Our target is a divergent 4Fe-4S mono-cluster domain-containing protein from the Bacteroidota/Chlorobiota group. The site we are looking at is made mostly of loops, with contributions from short helices and strands.

Here is the target's sequence: MTTKEYTNGEVTILWQPEKCIHSGICVKTLPKVYNPKEKPWVKPENATSKELINQVSKCPSGALSIKN

And here is the starting design, a 94-residue minibinder: SMSKKDIVKLFKANRKATVEQNKDDLPKKKDRKDVLKALKEAADTLDKNGLKSEKDVDAVFKKVKKKLKSKKQRKVVTAIQKSIIAELNDLDDD

Structure prediction before any mutation:
């Protein structure tokens, strides 16, 4: 299983593409962080840690999660 | 690892779950049915024609969005489109 990490220096987001069902929730709810036209497409430096944690809690499949 | 074919399989298999997860933006059952129909058409087209690039995704979703009359329906379908493109572009980093 592929796992990629993205961090703002405080919070680290784990991305596991094999778990993604393509609901679009992350792109819809926090587009400044999750932008498919960017490389990398996840830029956690664009949001506060509170915003990141709140958004990730809304990911139903676990494709995005917080590294402990 | 994921392939372009795997992305289409996941999208096709999970269309109903995808609509359910967006139900707050699709409160009417008719809106959910319309979106589900659009996703089925998009998935079938990608499966038949193959997924090569994000332009293929954009073309398929442009076509199905023309059949959607509600702004909320098109917003949901656009978010799903962007999610597929994100995973497709992420494969280039693997």
């Amino acid at each position: 299983m592929t796992t990629k990490e993205y961090t703002n220096g405080e919070v680290t987001i784990l991305w596991q593409p094999e778990k993604c069902i393509h609901s679009g929730i992350c792109v819809k709810t926090l587009p400044k962080v999750y932008n498919p036209k960017e490389k990398p497409w996840v830029k956690p430096e664009n949001a506060t840690s509170k915003e990141l944690i709140n958004q990730v809690s809304k990911c139903p499949s676990g494709a995005l999660s917080i590294k402990n | 690892s994921m392939s372009k074919k795997d992305i289409v399989k996941l999208f096709k298999a999970n269309r109903k779950a995808t609509v359910e997860q967006n139900k707050d933006d699709l409160p009417k059952k008719k809106d959910r049915k319309d979106v589900l129909k659009a996703l089925k058409e998009a998935a079938d087209t990608l499966d038949k024609n193959g997924l090569k690039s994000e332009k293929d995704v954009d073309a398929v979703f442009k076509k199905v969005k023309k059949k959607l009359k509600s702004k909320k329906q098109r917003k949901v379908v656009t978010a799903i489109q962007k999610s597929i493109i994100a995973e497709l572009n992420d494969l280039d980093d693997d």

Every structure and outcome in this ranked series of variants is a computational prediction, and none comes from an assay.

At the start, the binder meets the site mainly through two helices. Helix 1 runs past the target's I21, S23 and K28, while helix 4 reaches its H22, P36, W41, W15 and K4. From helix 3, the binder's E54 adds a salt bridge to target K37. Each trial modifies the best design so far, which we will call the reference, and is judged against it.

## Trial 1: I80H/A86S

In the I80H/A86S variant, the predicted interaction with the target is greatly weakened. Both positions are on helix 4, where I80 only grazes target H22, S23 and G24, and A86 rests against target P36 and W41. The variant cannot be placed reliably, so we have no new contacts to read. Polar groups may be unwelcome here, but we cannot say which substitution is responsible. We keep the starting design.

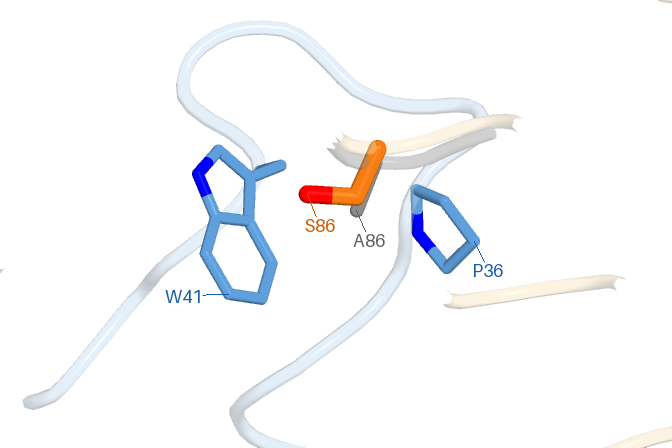
A86S beside target P36 and W41, with the old side chain in gray, the new one in orange and the target's residues in blue. Here and below, any dashes link polar atoms that lie close in one sampled model; the text goes by what most predictions agree on, which may be fewer bonds.

## Trial 2: K82E

K82E gives essentially no change in predicted binding. On helix 4, the lysine lies against target V27 and P36, and so does the glutamate. Since the charge can be reversed, this contact probably relies on the hydrocarbon stretch that both side chains have. The reference stands.

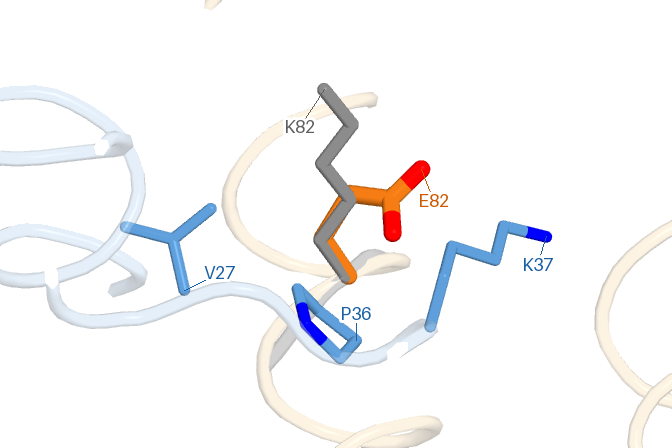
K82E with target V27, P36 and K37.

## Trial 3: D94E

D94E, compared with the reference, is predicted to preserve affinity for the target. This is the binder's last residue, in a loop. Aspartate hardly reaches target K4, whereas the longer glutamate lies against it and forms a salt bridge. An ion pair at a presumably mobile chain end may be worth little, and we leave it behind.

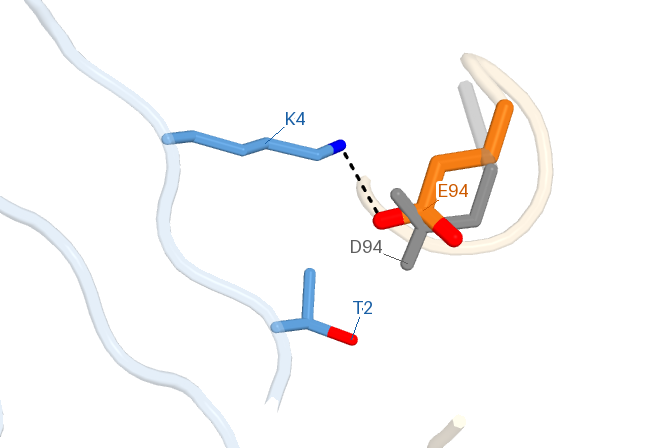
D94E near target T2 and K4.

## Trial 4: I84Y/A86Y

I84Y/A86Y seems to hurt predicted binding. In helix 4 of the reference, I84 touches target H22, and A86 sits against target P36 and W41. Two bulky rings could crowd this face of the helix, though we have no trustworthy model of the complex and cannot separate their effects. Neither is kept.

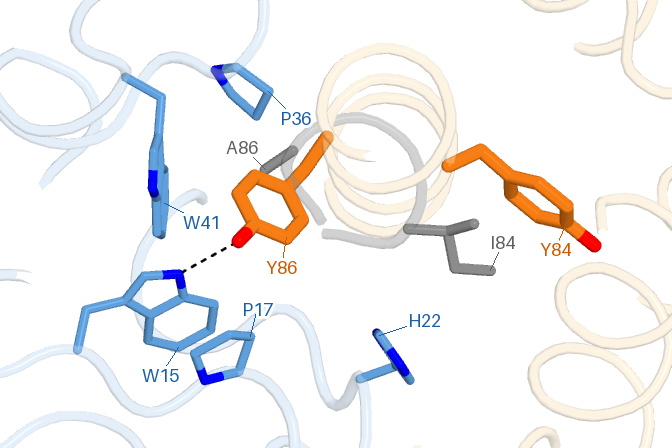
I84Y and A86Y among target W15, P17, H22, P36 and W41.

## Trial 5: D25N

In the D25N variant, the modelled interaction is weakened. D25, on helix 1, forms a salt bridge with target K28. Asparagine has nearly the same shape without the charge, so losing that attraction is the natural inference, although the variant's position on the target is uncertain. The aspartate stays.

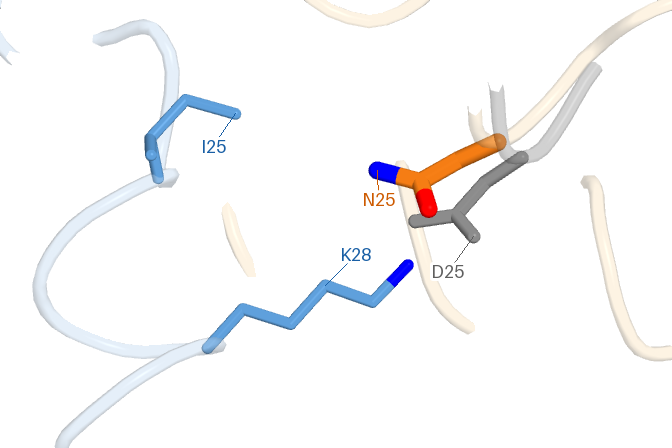
D25N beside target I25 and K28.

## Trial 6: I84S

I84S makes a worse binder, by prediction. Here we replace the helix 4 isoleucine that leans on target H22. No dependable arrangement emerges for the variant, but serine offers much less nonpolar surface and is a poorer helix former, and either could matter. We retain isoleucine.

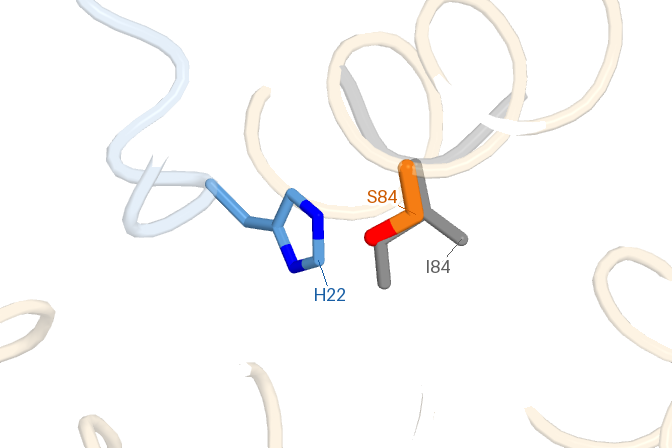
I84S next to target H22.

## Trial 7: K82L/S83M

K82L/S83M, compared with the reference, is predicted to enhance affinity. On helix 4, S83 contacted only target H22, with which it made a hydrogen bond. Methionine gives up that bond and reaches into a pocket lined by target W15, H22, G24, C26 and W41, a plausible home for a flexible, nonpolar chain.

Next door, leucine keeps the lysine's contact with target P36 and trades target V27 for K37, which also gains a salt bridge from binder D58. This trial alone cannot divide the credit, and both substitutions enter the new reference.

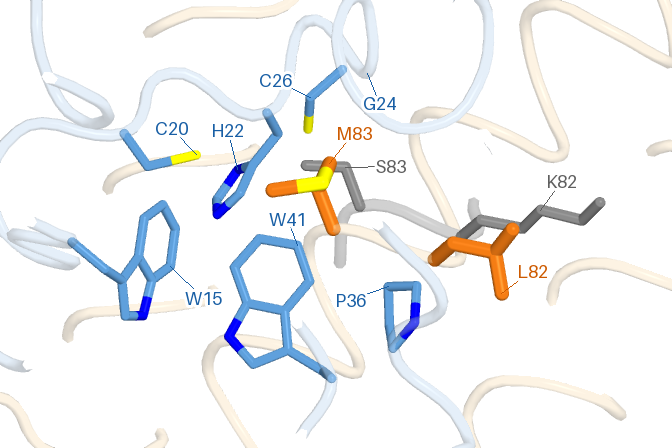
K82L and S83M with target W15, C20, H22, G24, C26, P36 and W41.

## Trial 8: D90L

D90L seems not to matter for predicted binding. Toward the end of helix 4, the aspartate makes a salt bridge with target K4 and a hydrogen bond with target W15. Leucine instead settles against target K4, W15 and P17. Perhaps nonpolar contact roughly repays the lost polar bonds. The reference keeps D90.

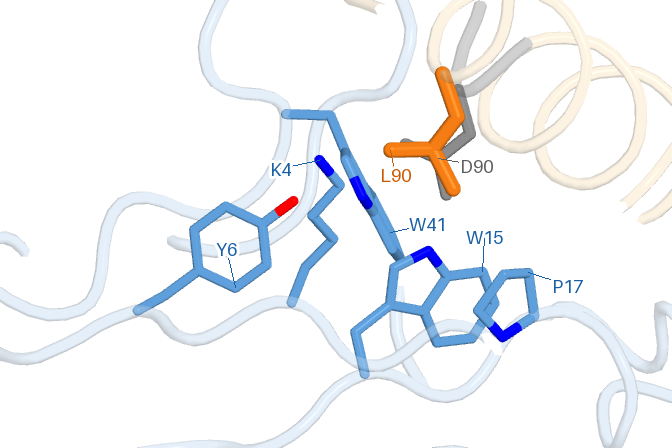
D90L among target K4, Y6, W15, P17 and W41.

## Trial 9: T18A

In the T18A variant, the predicted interaction is greatly strengthened. Notice that this helix 1 threonine had a hydrogen bond to the backbone of target I21, while alanine scarcely meets the target's I21 to S23 loop. Elsewhere, binder Q21 now lies against target S23, and binder K75 against target K28. A small, helix-favoring residue may let the partners sit together more comfortably, outweighing the lost bond. We carry T18A forward.

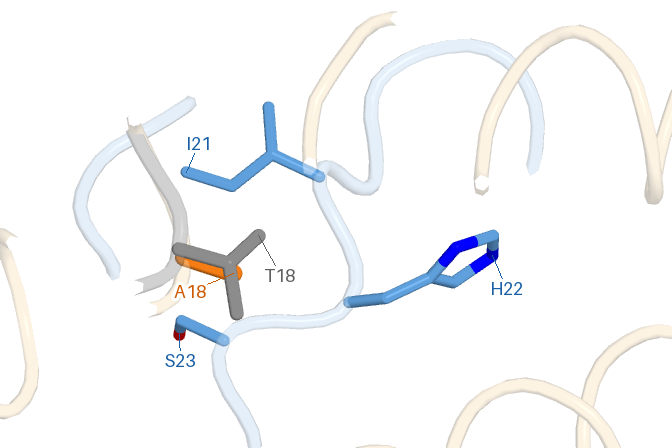
T18A facing target I21, H22 and S23.

## Trial 10: Q21A

Q21A yields a better binder, as computed. One turn along helix 1 from A18, the glutamine lay against target S23 and P60, and alanine only brushes those residues and target I25. The contacts alone do not explain the gain, though less bulk beside this loop could again be helpful. Q21A joins the reference.

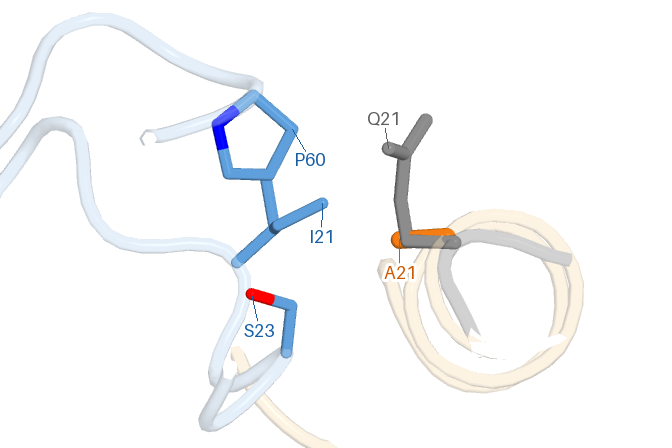
Q21A near target I21, S23 and P60.

## Trial 11: L82Q/A86G

L82Q/A86G is predicted to reduce affinity sharply relative to the reference. On helix 4, glutamine touches target V27 and P36 where leucine touched P36 and K37, and the salt bridge from binder D58 to target K37 disappears. Glycine loses most of alanine's contact with target P36 and W41, and may loosen the helix. Binder M83 also slips away from target G24 and C26. Either substitution could be to blame, and we keep neither.

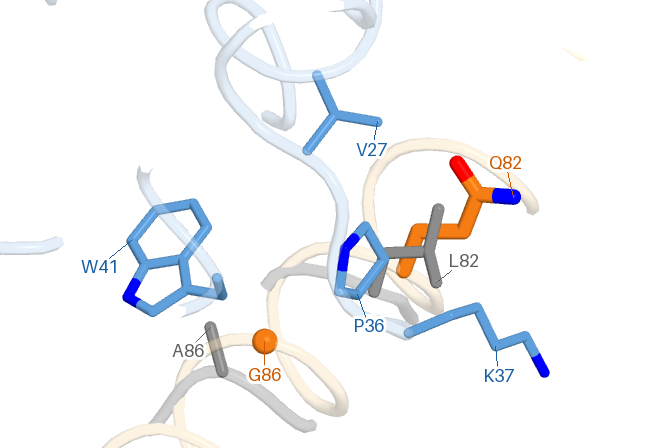
L82Q and A86G with target V27, P36, K37 and W41.

## Trial 12: A18N

A18N seems to hurt modelled binding badly. Where alanine made only glancing contact from helix 1, asparagine presses against target I21 and S23 and hydrogen bonds to the I21 backbone, as threonine did. Meanwhile, binder L10 loses target E18, and binder M83 loses target G24. The extra bulk may buy local contacts at the expense of the overall fit. A18 stays.

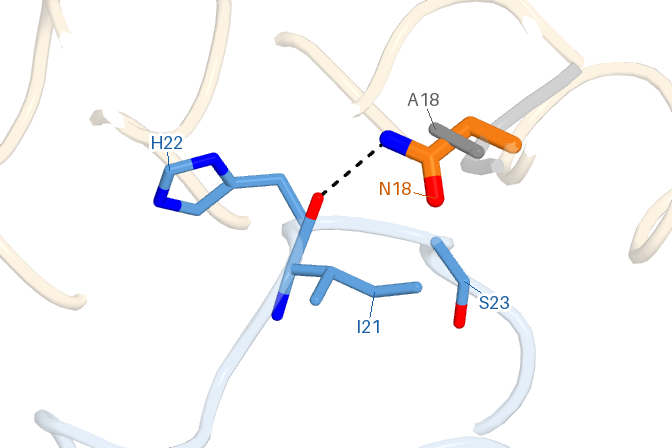
A18N beside target I21, H22 and S23.

## Trial 13: M83E

In the M83E variant, the computed interaction is much weaker. From helix 4, glutamate touches target C20, H22 and G24 and hydrogen bonds to the backbone of target S23 and G24. But it lacks methionine's contacts with target W15, C26 and W41. The new bonds probably cannot pay for both that loss and the removal of water from a charged group. We stay with methionine.

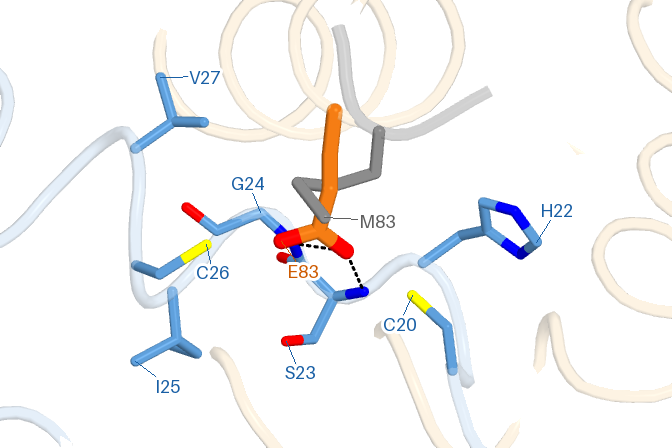
M83E with target C20 and the target stretch from H22 to V27.

## Trial 14: A21R/A79S

A21R/A79S is expected to be a far worse binder. On helix 1, arginine restores the contacts with target S23 and P60 that glutamine once made. On helix 4, serine meets target G24 and K28 just as alanine did. Renewed bulk at binder position 21 would fit the Q21A result, but the serine's added polarity may contribute too. The reference is unchanged.

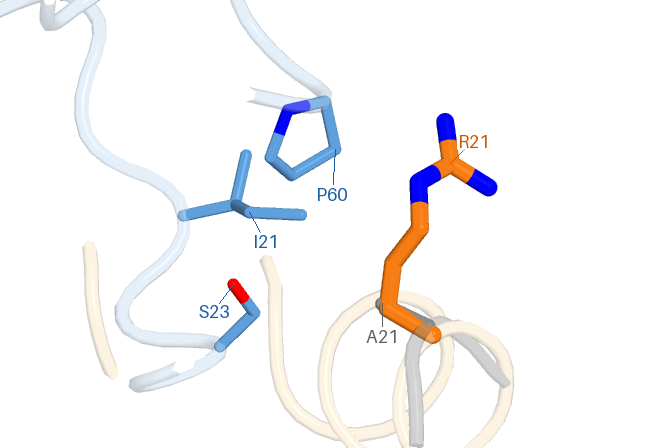
A21R near target I21, S23 and P60.

## Trial 15: M83Y

M83Y, set against the reference, is predicted to reduce affinity greatly. Tyrosine keeps methionine's contacts with target W15, H22, C26 and W41, exchanges G24 for C20, and adds a hydrogen bond to W15. Along helix 4, however, binder I84 loses target H22 and binder I85 loses target P36. We can infer that the rigid ring enters the pocket only by disturbing its neighbors. It is not retained.

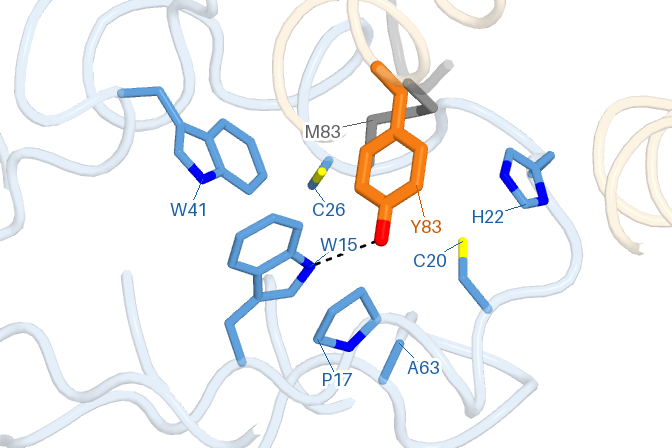
M83Y among target W15, P17, C20, H22, C26, W41 and A63.

## Trial 16: M83S

M83S seems to hurt binding in the prediction. Serine touches target H22 and hydrogen bonds to its backbone, but no longer reaches target W15, G24, C26 or W41. Because binder L82 remains in place, this reversal isolates position 83 and suggests that filling the pocket has value in its own right. M83 stays.

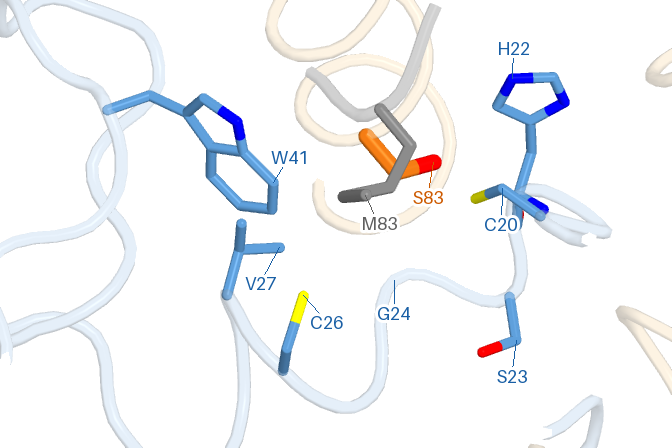
M83S with target C20, H22, S23, G24, C26, V27 and W41.

## Trial 17: D90L

With D90L, now tried in a reference that carries A18 and A21, the predicted interaction is preserved. Leucine lies against target K4 and P17, giving up the aspartate's polar bonds to target K4 and W15. Binder D93 also loses its salt bridge to target K4. Again, those particular bonds at the end of helix 4 appear replaceable, and we leave the reference as it is.

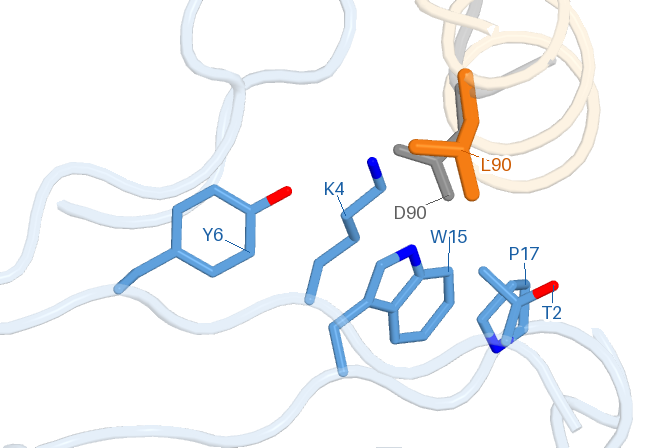
D90L near target T2, K4, Y6, W15 and P17.

## Trial 18: A18M

A18M comes out as a far worse binder in the calculation. Alanine only skimmed the target's I21 to S23 loop, whereas methionine rests on target H22, and further back on helix 1, binder L10 loses target E18. A nonpolar side chain thus falls well short of alanine, as polar threonine and asparagine did, which points to size as the likely problem. We keep alanine.

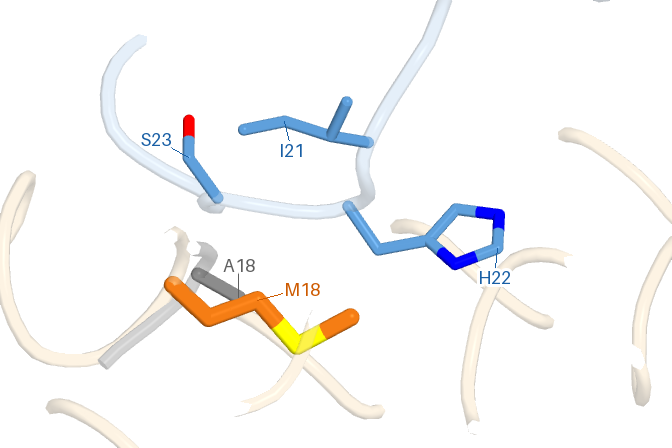
A18M facing target I21, H22 and S23.

## What this target wants

The best design overall is the one from trial 10, carrying T18A/Q21A/K82L/S83M. It is predicted to bind far better than the start, and its interface is modelled with confidence.

Here is its sequence: SMSKKDIVKLFKANRKAAVEANKDDLPKKKDRKDVLKALKEAADTLDKNGLKSEKDVDAVFKKVKKKLKSKKQRKVVTAIQLMIIAELNDLDDD

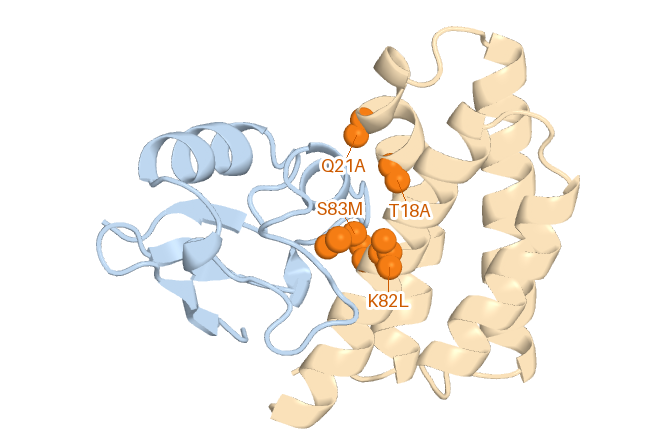
The whole final complex, with the target in pale blue, the binder in pale orange and the side chains that differ from the start as orange spheres.

So what do the predictions favor? On helix 4, they favor a long, flexible, nonpolar side chain at position 83, reaching the target pocket formed by W15, H22, G24, C26 and W41. Methionine outranks small serine, charged glutamate and bulky tyrosine. Around it they favor a nonpolar face, with binder I80 and I84 against target H22, L82 against target P36 and K37, and a compact A86 against target P36 and W41. Of these neighbors, only I84 is supported by a single substitution; the evidence for the others comes from pairs.

On helix 1, they favor alanine at positions 18 and 21, apparently to leave room for the target loop around S23, and a negative charge at position 25 to pair with target K28. Binder positions 90 and 94, near target K4, tolerate the substitutions tried.

The predictions argue against adding bulk opposite that loop, neutralizing binder D25, or putting charge or a rigid ring into the pocket. They also caution us against chasing hydrogen bonds for their own sake: at binder positions 18 and 83, the favored side chains make none with the target.